Student: What surface of the target, DinI from Pasteurellaceae, does this minibinder cover?

The target sequence: MKTLDIRFVKEHDKKRLAEQEKTIEKLTQRLPDRIAEKFSDVNIRVRFSSSSGFDVSGFKGDEREEFLAFLEEIWDDPFLLDD

The starting binder: RRRERLRRRIRRMQRHMSRYNVLFVANFLHSLAQQSYQDLQQKLAAAQQQLAQAQEGDEELREELEEEIEEIQDNMEYSQFRMEDYGQVIQEYA

Predicted starting complex, target first:
Amino acid sequence: MKTLDIRFVKEHDKKRLAEQEKTIEKLTQRLPDRIAEKFSDVNIRVRFSSSSGFDVSGFKGDEREEFLAFLEEIWDDPFLLDD
Amino acid sequence: RRRERLRRRIRRMQRHMSRYNVLFVANFLHSLAQQSYQDLQQKLAAAQQQLAQAQEGDEELREELEEEIEEIQDNMEYSQFRMEDYGQVIQEYA
Repeated sequence: MKTLDIRFVKEHDKKRLAEQEKTIEKLTQRLPDRIAEKFSDVNIRVRFSSSSGFDVSGFKGDEREEFLAFLEEIWDDPFLLDD
Repeated sequence: RRRERLRRRIRRMQRHMSRYNVLFVANFLHSLAQQSYQDLQQKLAAAQQQLAQAQEGDEELREELEEEIEEIQDNMEYSQFRMEDYGQVIQEYA
């Protein structure tokens, strides 16, 4: 199963937490459609966790390399997280 | 070059995004560049081993492998530039 798991450590500051929740919401709403433009059957999780970061799993061979390159394209869009 | 375009994209992010989102995106892209670099290191080692094993008379195979190795090395250099430039953003926005 192809998976992109994006994790946030919950911020203690109320303003930062509010920004963080906005980011999580926008990623949850927008990433599936952006990724579906090129890759099918990718399970996308955006969540709070004890550690921050992301993991990409379940891709085979050259598909992983292609997916990582596509993620760079998605994240280079300055309007991805736009209001 | 690619690095100049990279820096222009970073400046665009810095102009259009909140401080929190710039820091998040820079961290994500830095980690992505690290993963890409690691994958390329493994690919390079495999291609170099194939070249070492290729018969001296098989010029087509050897040329193809040499081109592949050069391309991998160019992409590794670009991944290093990405790590450096995103790292500067992280340090600035931390």

Tutor: It covers a hydrophobic patch that includes the target's I6, F8, F54 and W75, bordered by charged helical residues and the loop around P78. All structures and effects on binding described here are computational predictions, not experimental measurements.

Student: Call the best binder so far the parent sequence. What does the edit N21M do to it?

Tutor: It is expected to hurt. The binder's N21, in helix 2, hydrogen-bonds to target T23 and touches L81. Methionine only rests against T23, and the missing hydrogen bond may explain the cost.

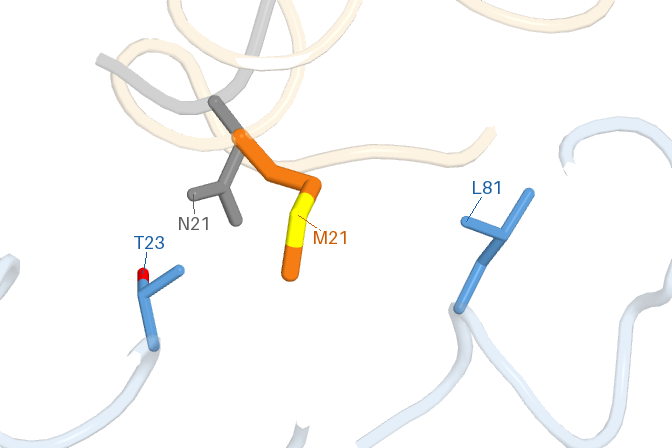
N21M beside target T23 and L81, with the old side chain gray, the new one orange and target residues blue. In every panel, a dashed line is a polar contact in that particular model; only those that persist from model to model count as bonds in the text.

Student: What about H16R with N21E?

Tutor: Predicted binding is about unchanged, so the parent sequence stays. In helix 1, arginine loosens histidine's contact with target P78 and F79. Glutamate trades asparagine's contacts for a salt bridge to target K26, so gains and losses may cancel.

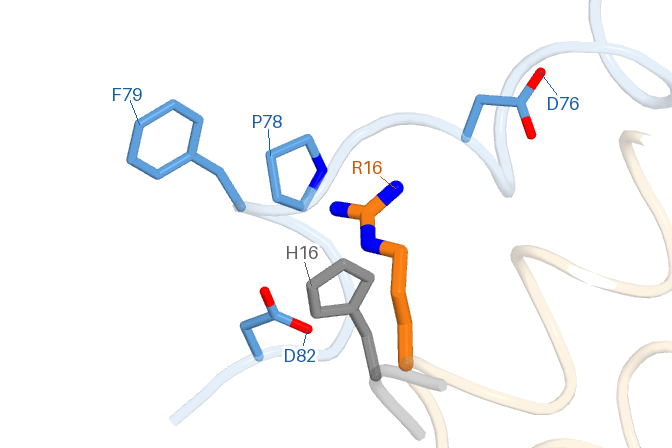
H16R with target D76, P78, F79 and D82.

Student: And Y20Q?

Tutor: This mutant is a poorer predicted binder. Tyrosine lies against target E19 and Q20, whereas glutamine shifts to target R16 and hydrogen-bonds to its backbone. The broad ring probably covers this helix better.

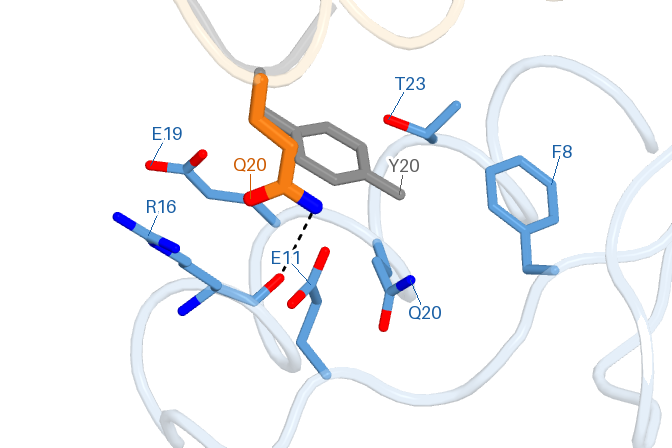
Y20Q with target R16, E19 and Q20.

Student: What does F24M do?

Tutor: It is expected to enhance affinity and joins the parent sequence. Phenylalanine touches target F8, T23, L27, W75 and L81; methionine keeps only F8 and T23, while binder D39 settles against target R64. The contacts don't readily explain the gain, though a flexible side chain may fit more comfortably.

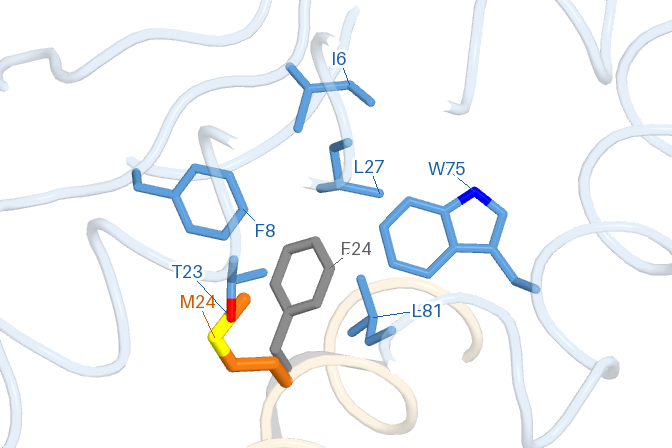
F24M among target F8, T23, L27, W75 and L81.

Student: Further along helix 2, how do D39E and K43R fare together?

Tutor: Predicted binding is much weaker. Both positions keep their salt bridges, to target R64 and E65 respectively, but position 39 loses its close fit against R64, and binder R9 loses a bridge to target E72. Preserving charge seems insufficient.

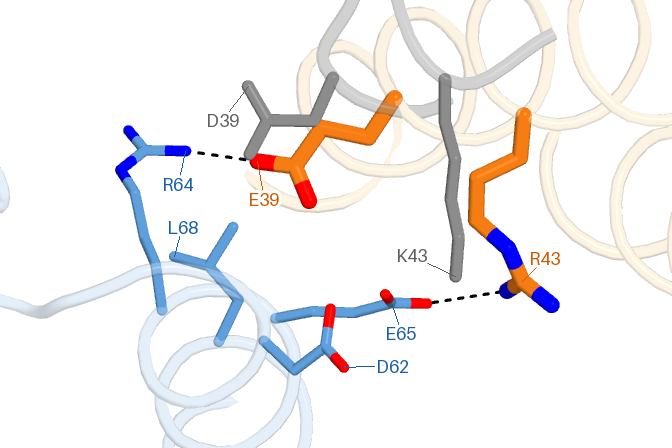
D39E and K43R with target D62, R64, E65 and L68.

Student: And D39E alone?

Tutor: It is expected to reduce affinity, though less than the pair, suggesting that K43R adds harm there. The longer glutamate again bridges to target R64 without nestling against it, and binder R9 again loses target E72.

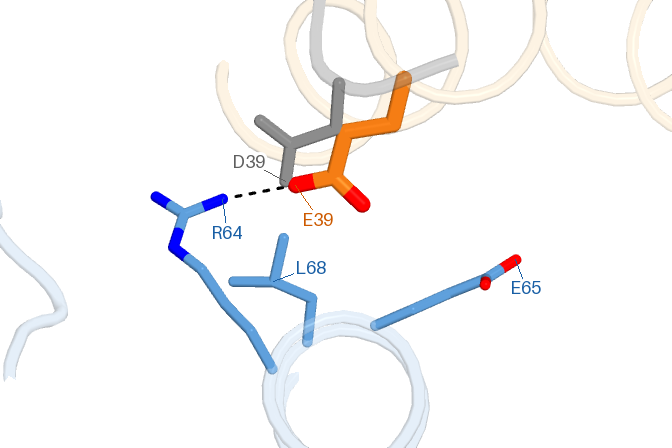
D39E with target R64, E65 and L68.

Student: What about H16R by itself?

Tutor: Predicted binding is reduced. Arginine leans on target P78 and F79, which histidine only grazes in the current parent sequence. However, binder M17 loses its contact with P78, so arginine may displace a useful neighbour.

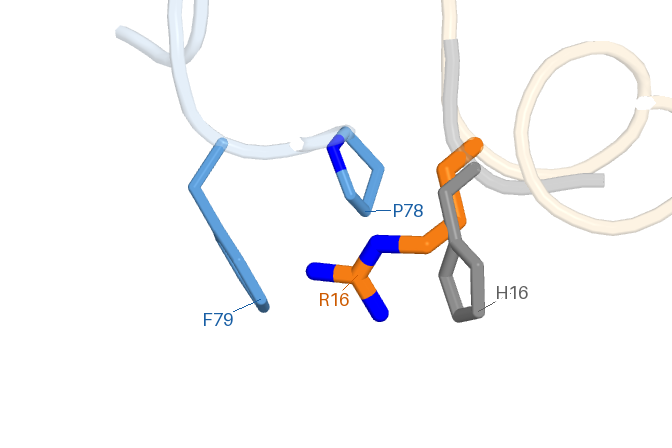
H16R beside target P78 and F79.

Student: What happens with D39S?

Tutor: That edit is expected to hurt. Short, neutral serine gives up the salt bridge and hardly reaches target R64. Together with D39E, this suggests that both charge and length matter.

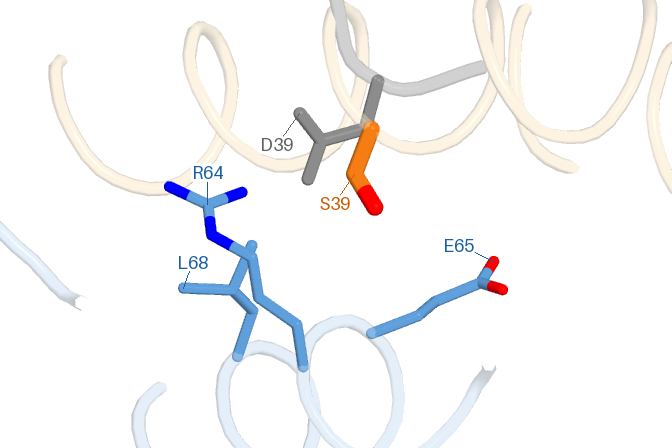
D39S with target R64, E65 and L68.

Student: How about V25A with M83I?

Tutor: Predicted binding is improved, and both edits are carried forward. Alanine largely withdraws from target W75, while binder M17 gains target L81 and D82, and binder N21 hydrogen-bonds to the backbone of L81. A smaller side chain may let that target loop sit closer. Position 83, in helix 3, has no lasting target contact either way, but neither edit can be credited alone.

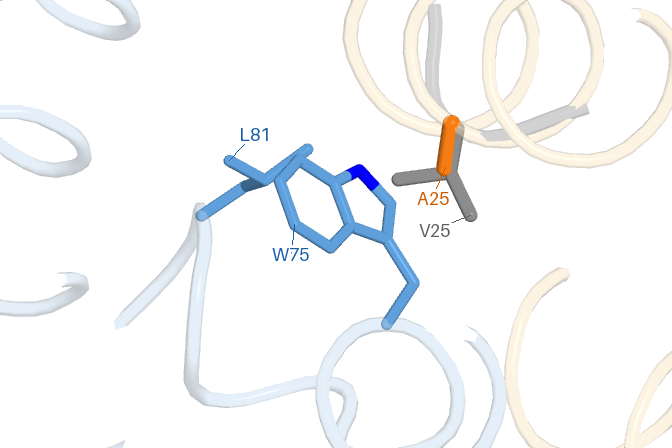
V25A beside target W75 and L81.

Student: Suppose A25V restores the valine, alongside Y86R?

Tutor: Predicted binding is essentially unchanged, and neither edit is kept. Valine regains target W75, and arginine forms a salt bridge to target D76, which tyrosine only brushes. Binder M17 loses target L81 and D82, perhaps offsetting those gains.

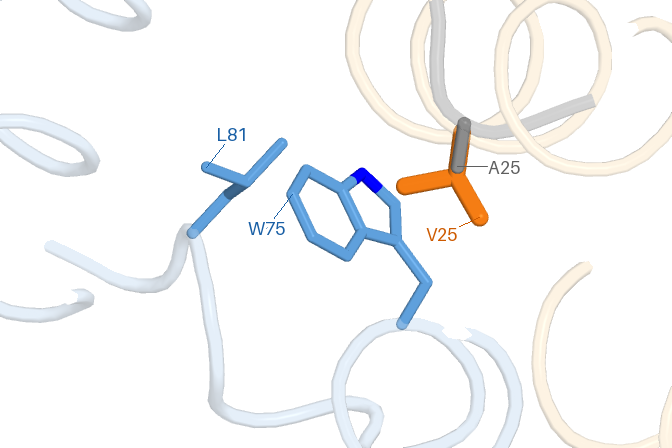
A25V beside target W75 and L81.

Student: What do M13V and M17I do?

Tutor: They make a much poorer predicted binder. Position 13 is marginal to the interface before and after. Binder M17, in a loop, spans target P78, L81 and D82, but isoleucine reaches only D82. Lost reach is a plausible cause, though M13V may contribute.

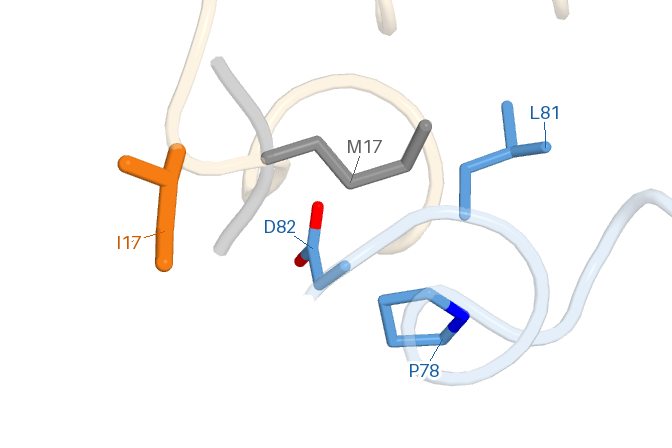
M17I with target P78, L81 and D82.

Student: And Y20H with L29V?

Tutor: They are expected to reduce affinity sharply. In the current parent sequence, tyrosine hydrogen-bonds to target E11 and lies along R16, E19 and Q20; the smaller histidine retains only E19. Valine keeps leucine's partners, target E72 and W75. The visible loss is mainly at position 20, but either edit could be responsible.

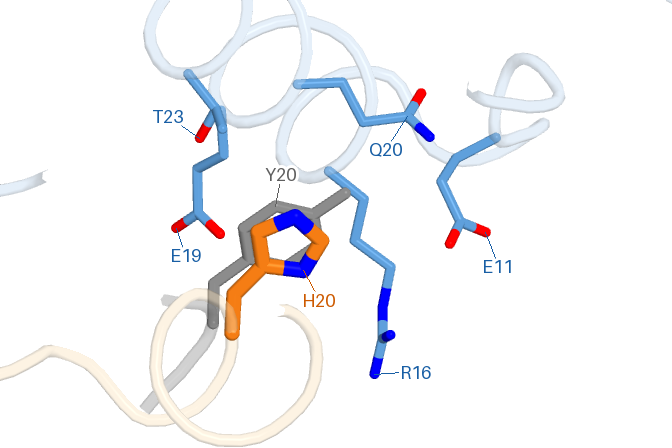
Y20H with target E11, R16, E19 and Q20.

Student: What if L29V comes with L32I?

Tutor: Predicted binding is far weaker. Position 29 keeps its partners, and isoleucine, like leucine, meets target F54, L68, L71 and E72, so the contacts explain little. Both new side chains branch near the backbone, which may suit this helix and its fit less well.

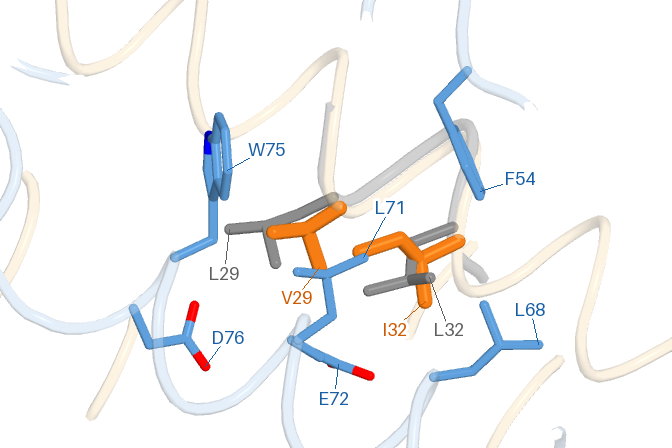
L32I and L29V with target F54, L68, L71, E72 and W75.

Student: How does F28V fare?

Tutor: It is expected to hurt greatly. The binder's ring sits among target I6, F54 and W75. Valine no longer reaches I6, probably leaving hydrophobic space unfilled, and binder M17 and Y20 lose contacts too.

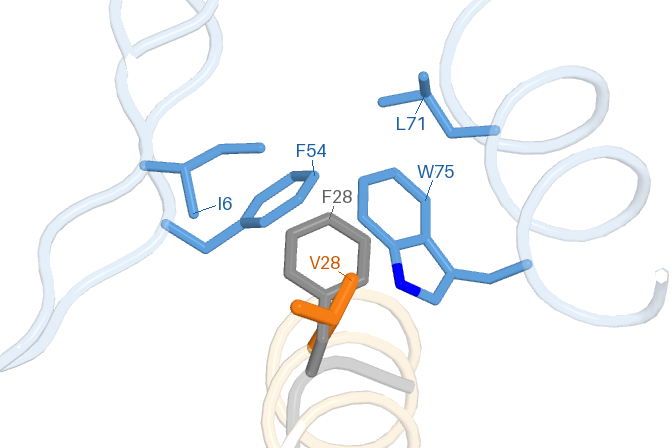
F28V among target I6, F54, L71 and W75.

Student: And F28M together with R9I?

Tutor: This mutant is a far poorer predicted binder. Methionine keeps the ring's partners but lacks its flat face, while isoleucine in helix 1 removes the salt bridges to target E72 and D76. Either change could matter.

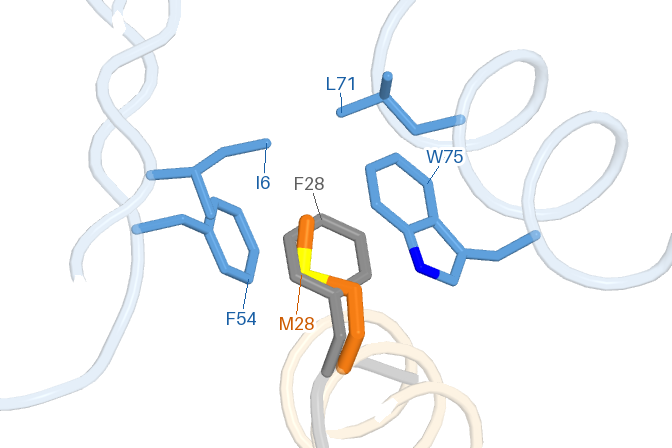
F28M among target I6, F54, L71 and W75.

Student: What about M17G with L29E?

Tutor: Predicted binding is greatly reduced. Glycine gives up methionine's hold on the target loop. Glutamate still touches target W75 but puts a negative charge near target D76. Both changes look unfavourable, and their shares can't be separated.

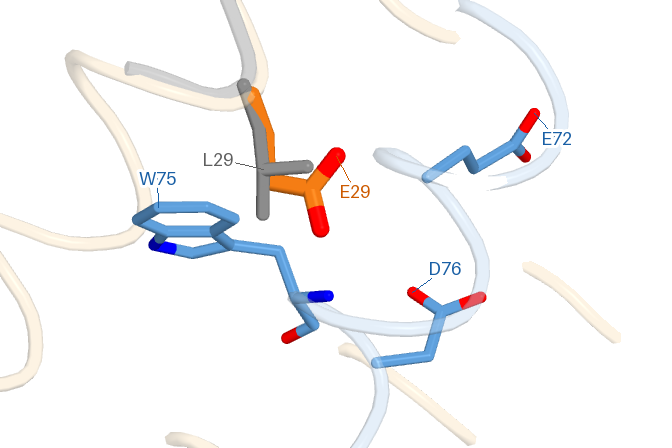
L29E with target E72, W75 and D76.

Student: What does V22L do?

Tutor: Predicted binding stays about the same, and valine remains. Neither side chain makes steady contact with the target, which probably explains the tolerance.

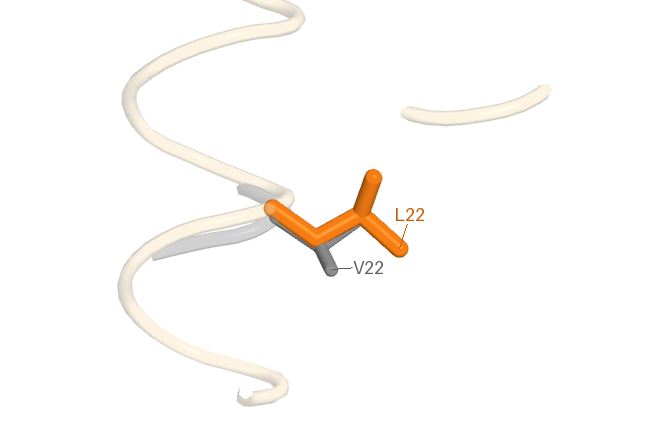
V22L, with no target residue near enough to draw.

Student: And R1S with A26M?

Tutor: The pair is expected to help, and both enter the parent sequence. Neither the binder's N-terminal residue nor position 26 in helix 2 steadily touches the target, before or after. Binder M13 gains contact with target D76, but the cause of the improvement is unclear.

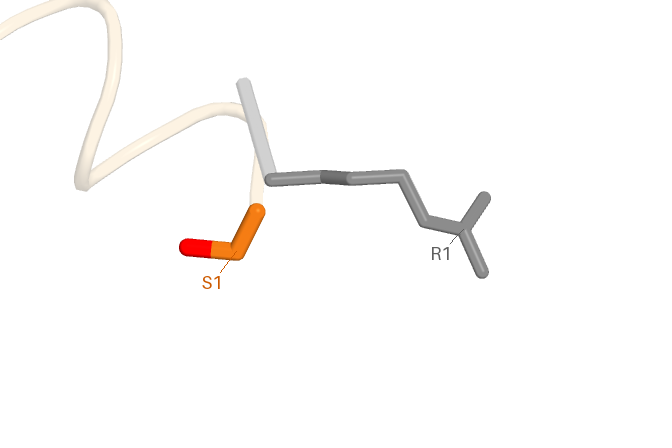
R1S, with no target residue near enough to draw.

Student: Which design is best overall?

Tutor: The one carrying R1S, F24M, V25A, A26M and M83I. It is a far better predicted binder than the start, with a confidently modelled interface.

Its sequence: SRRERLRRRIRRMQRHMSRYNVLMAMNFLHSLAQQSYQDLQQKLAAAQQQLAQAQEGDEELREELEEEIEEIQDNMEYSQFRIEDYGQVIQEYA

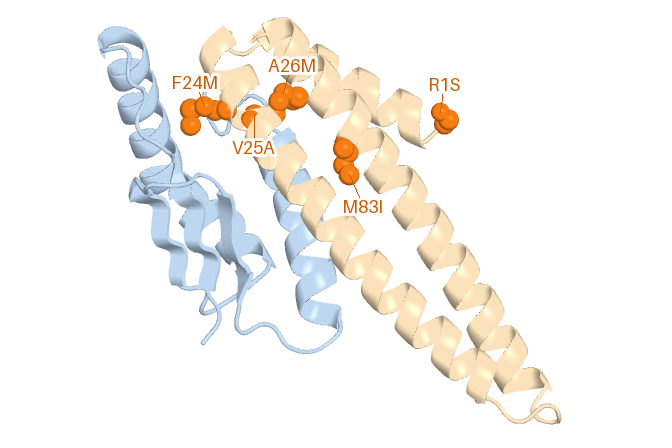
The final complex, with the target pale blue, the binder pale orange and side chains that differ from the start as orange spheres.

Student: So what does this target want from a binder?

Tutor: The predictions favor a hydrophobic face on binder helix 2: flexible methionine at 24, a large ring at 28, and leucines at 29 and 32, covering target F8, I6, F54 and W75. Beside it, they favor binder Y20 and N21 for surface contact and hydrogen bonds, and a long M17 against the target loop, perhaps helped by a small residue at 25. At the rim, binder R9 and R82 meet the acidic patch around target E72, while binder D39 and K43 pair with target R64 and E65.

They argue against shrinking binder position 28, replacing Y20 with smaller polar residues, and lengthening or neutralizing D39. Less certainly, because those edits come in pairs, they also disfavor branching near the backbone at 17, 29 and 32, removing the charge at 9, and placing an acid beside target D76.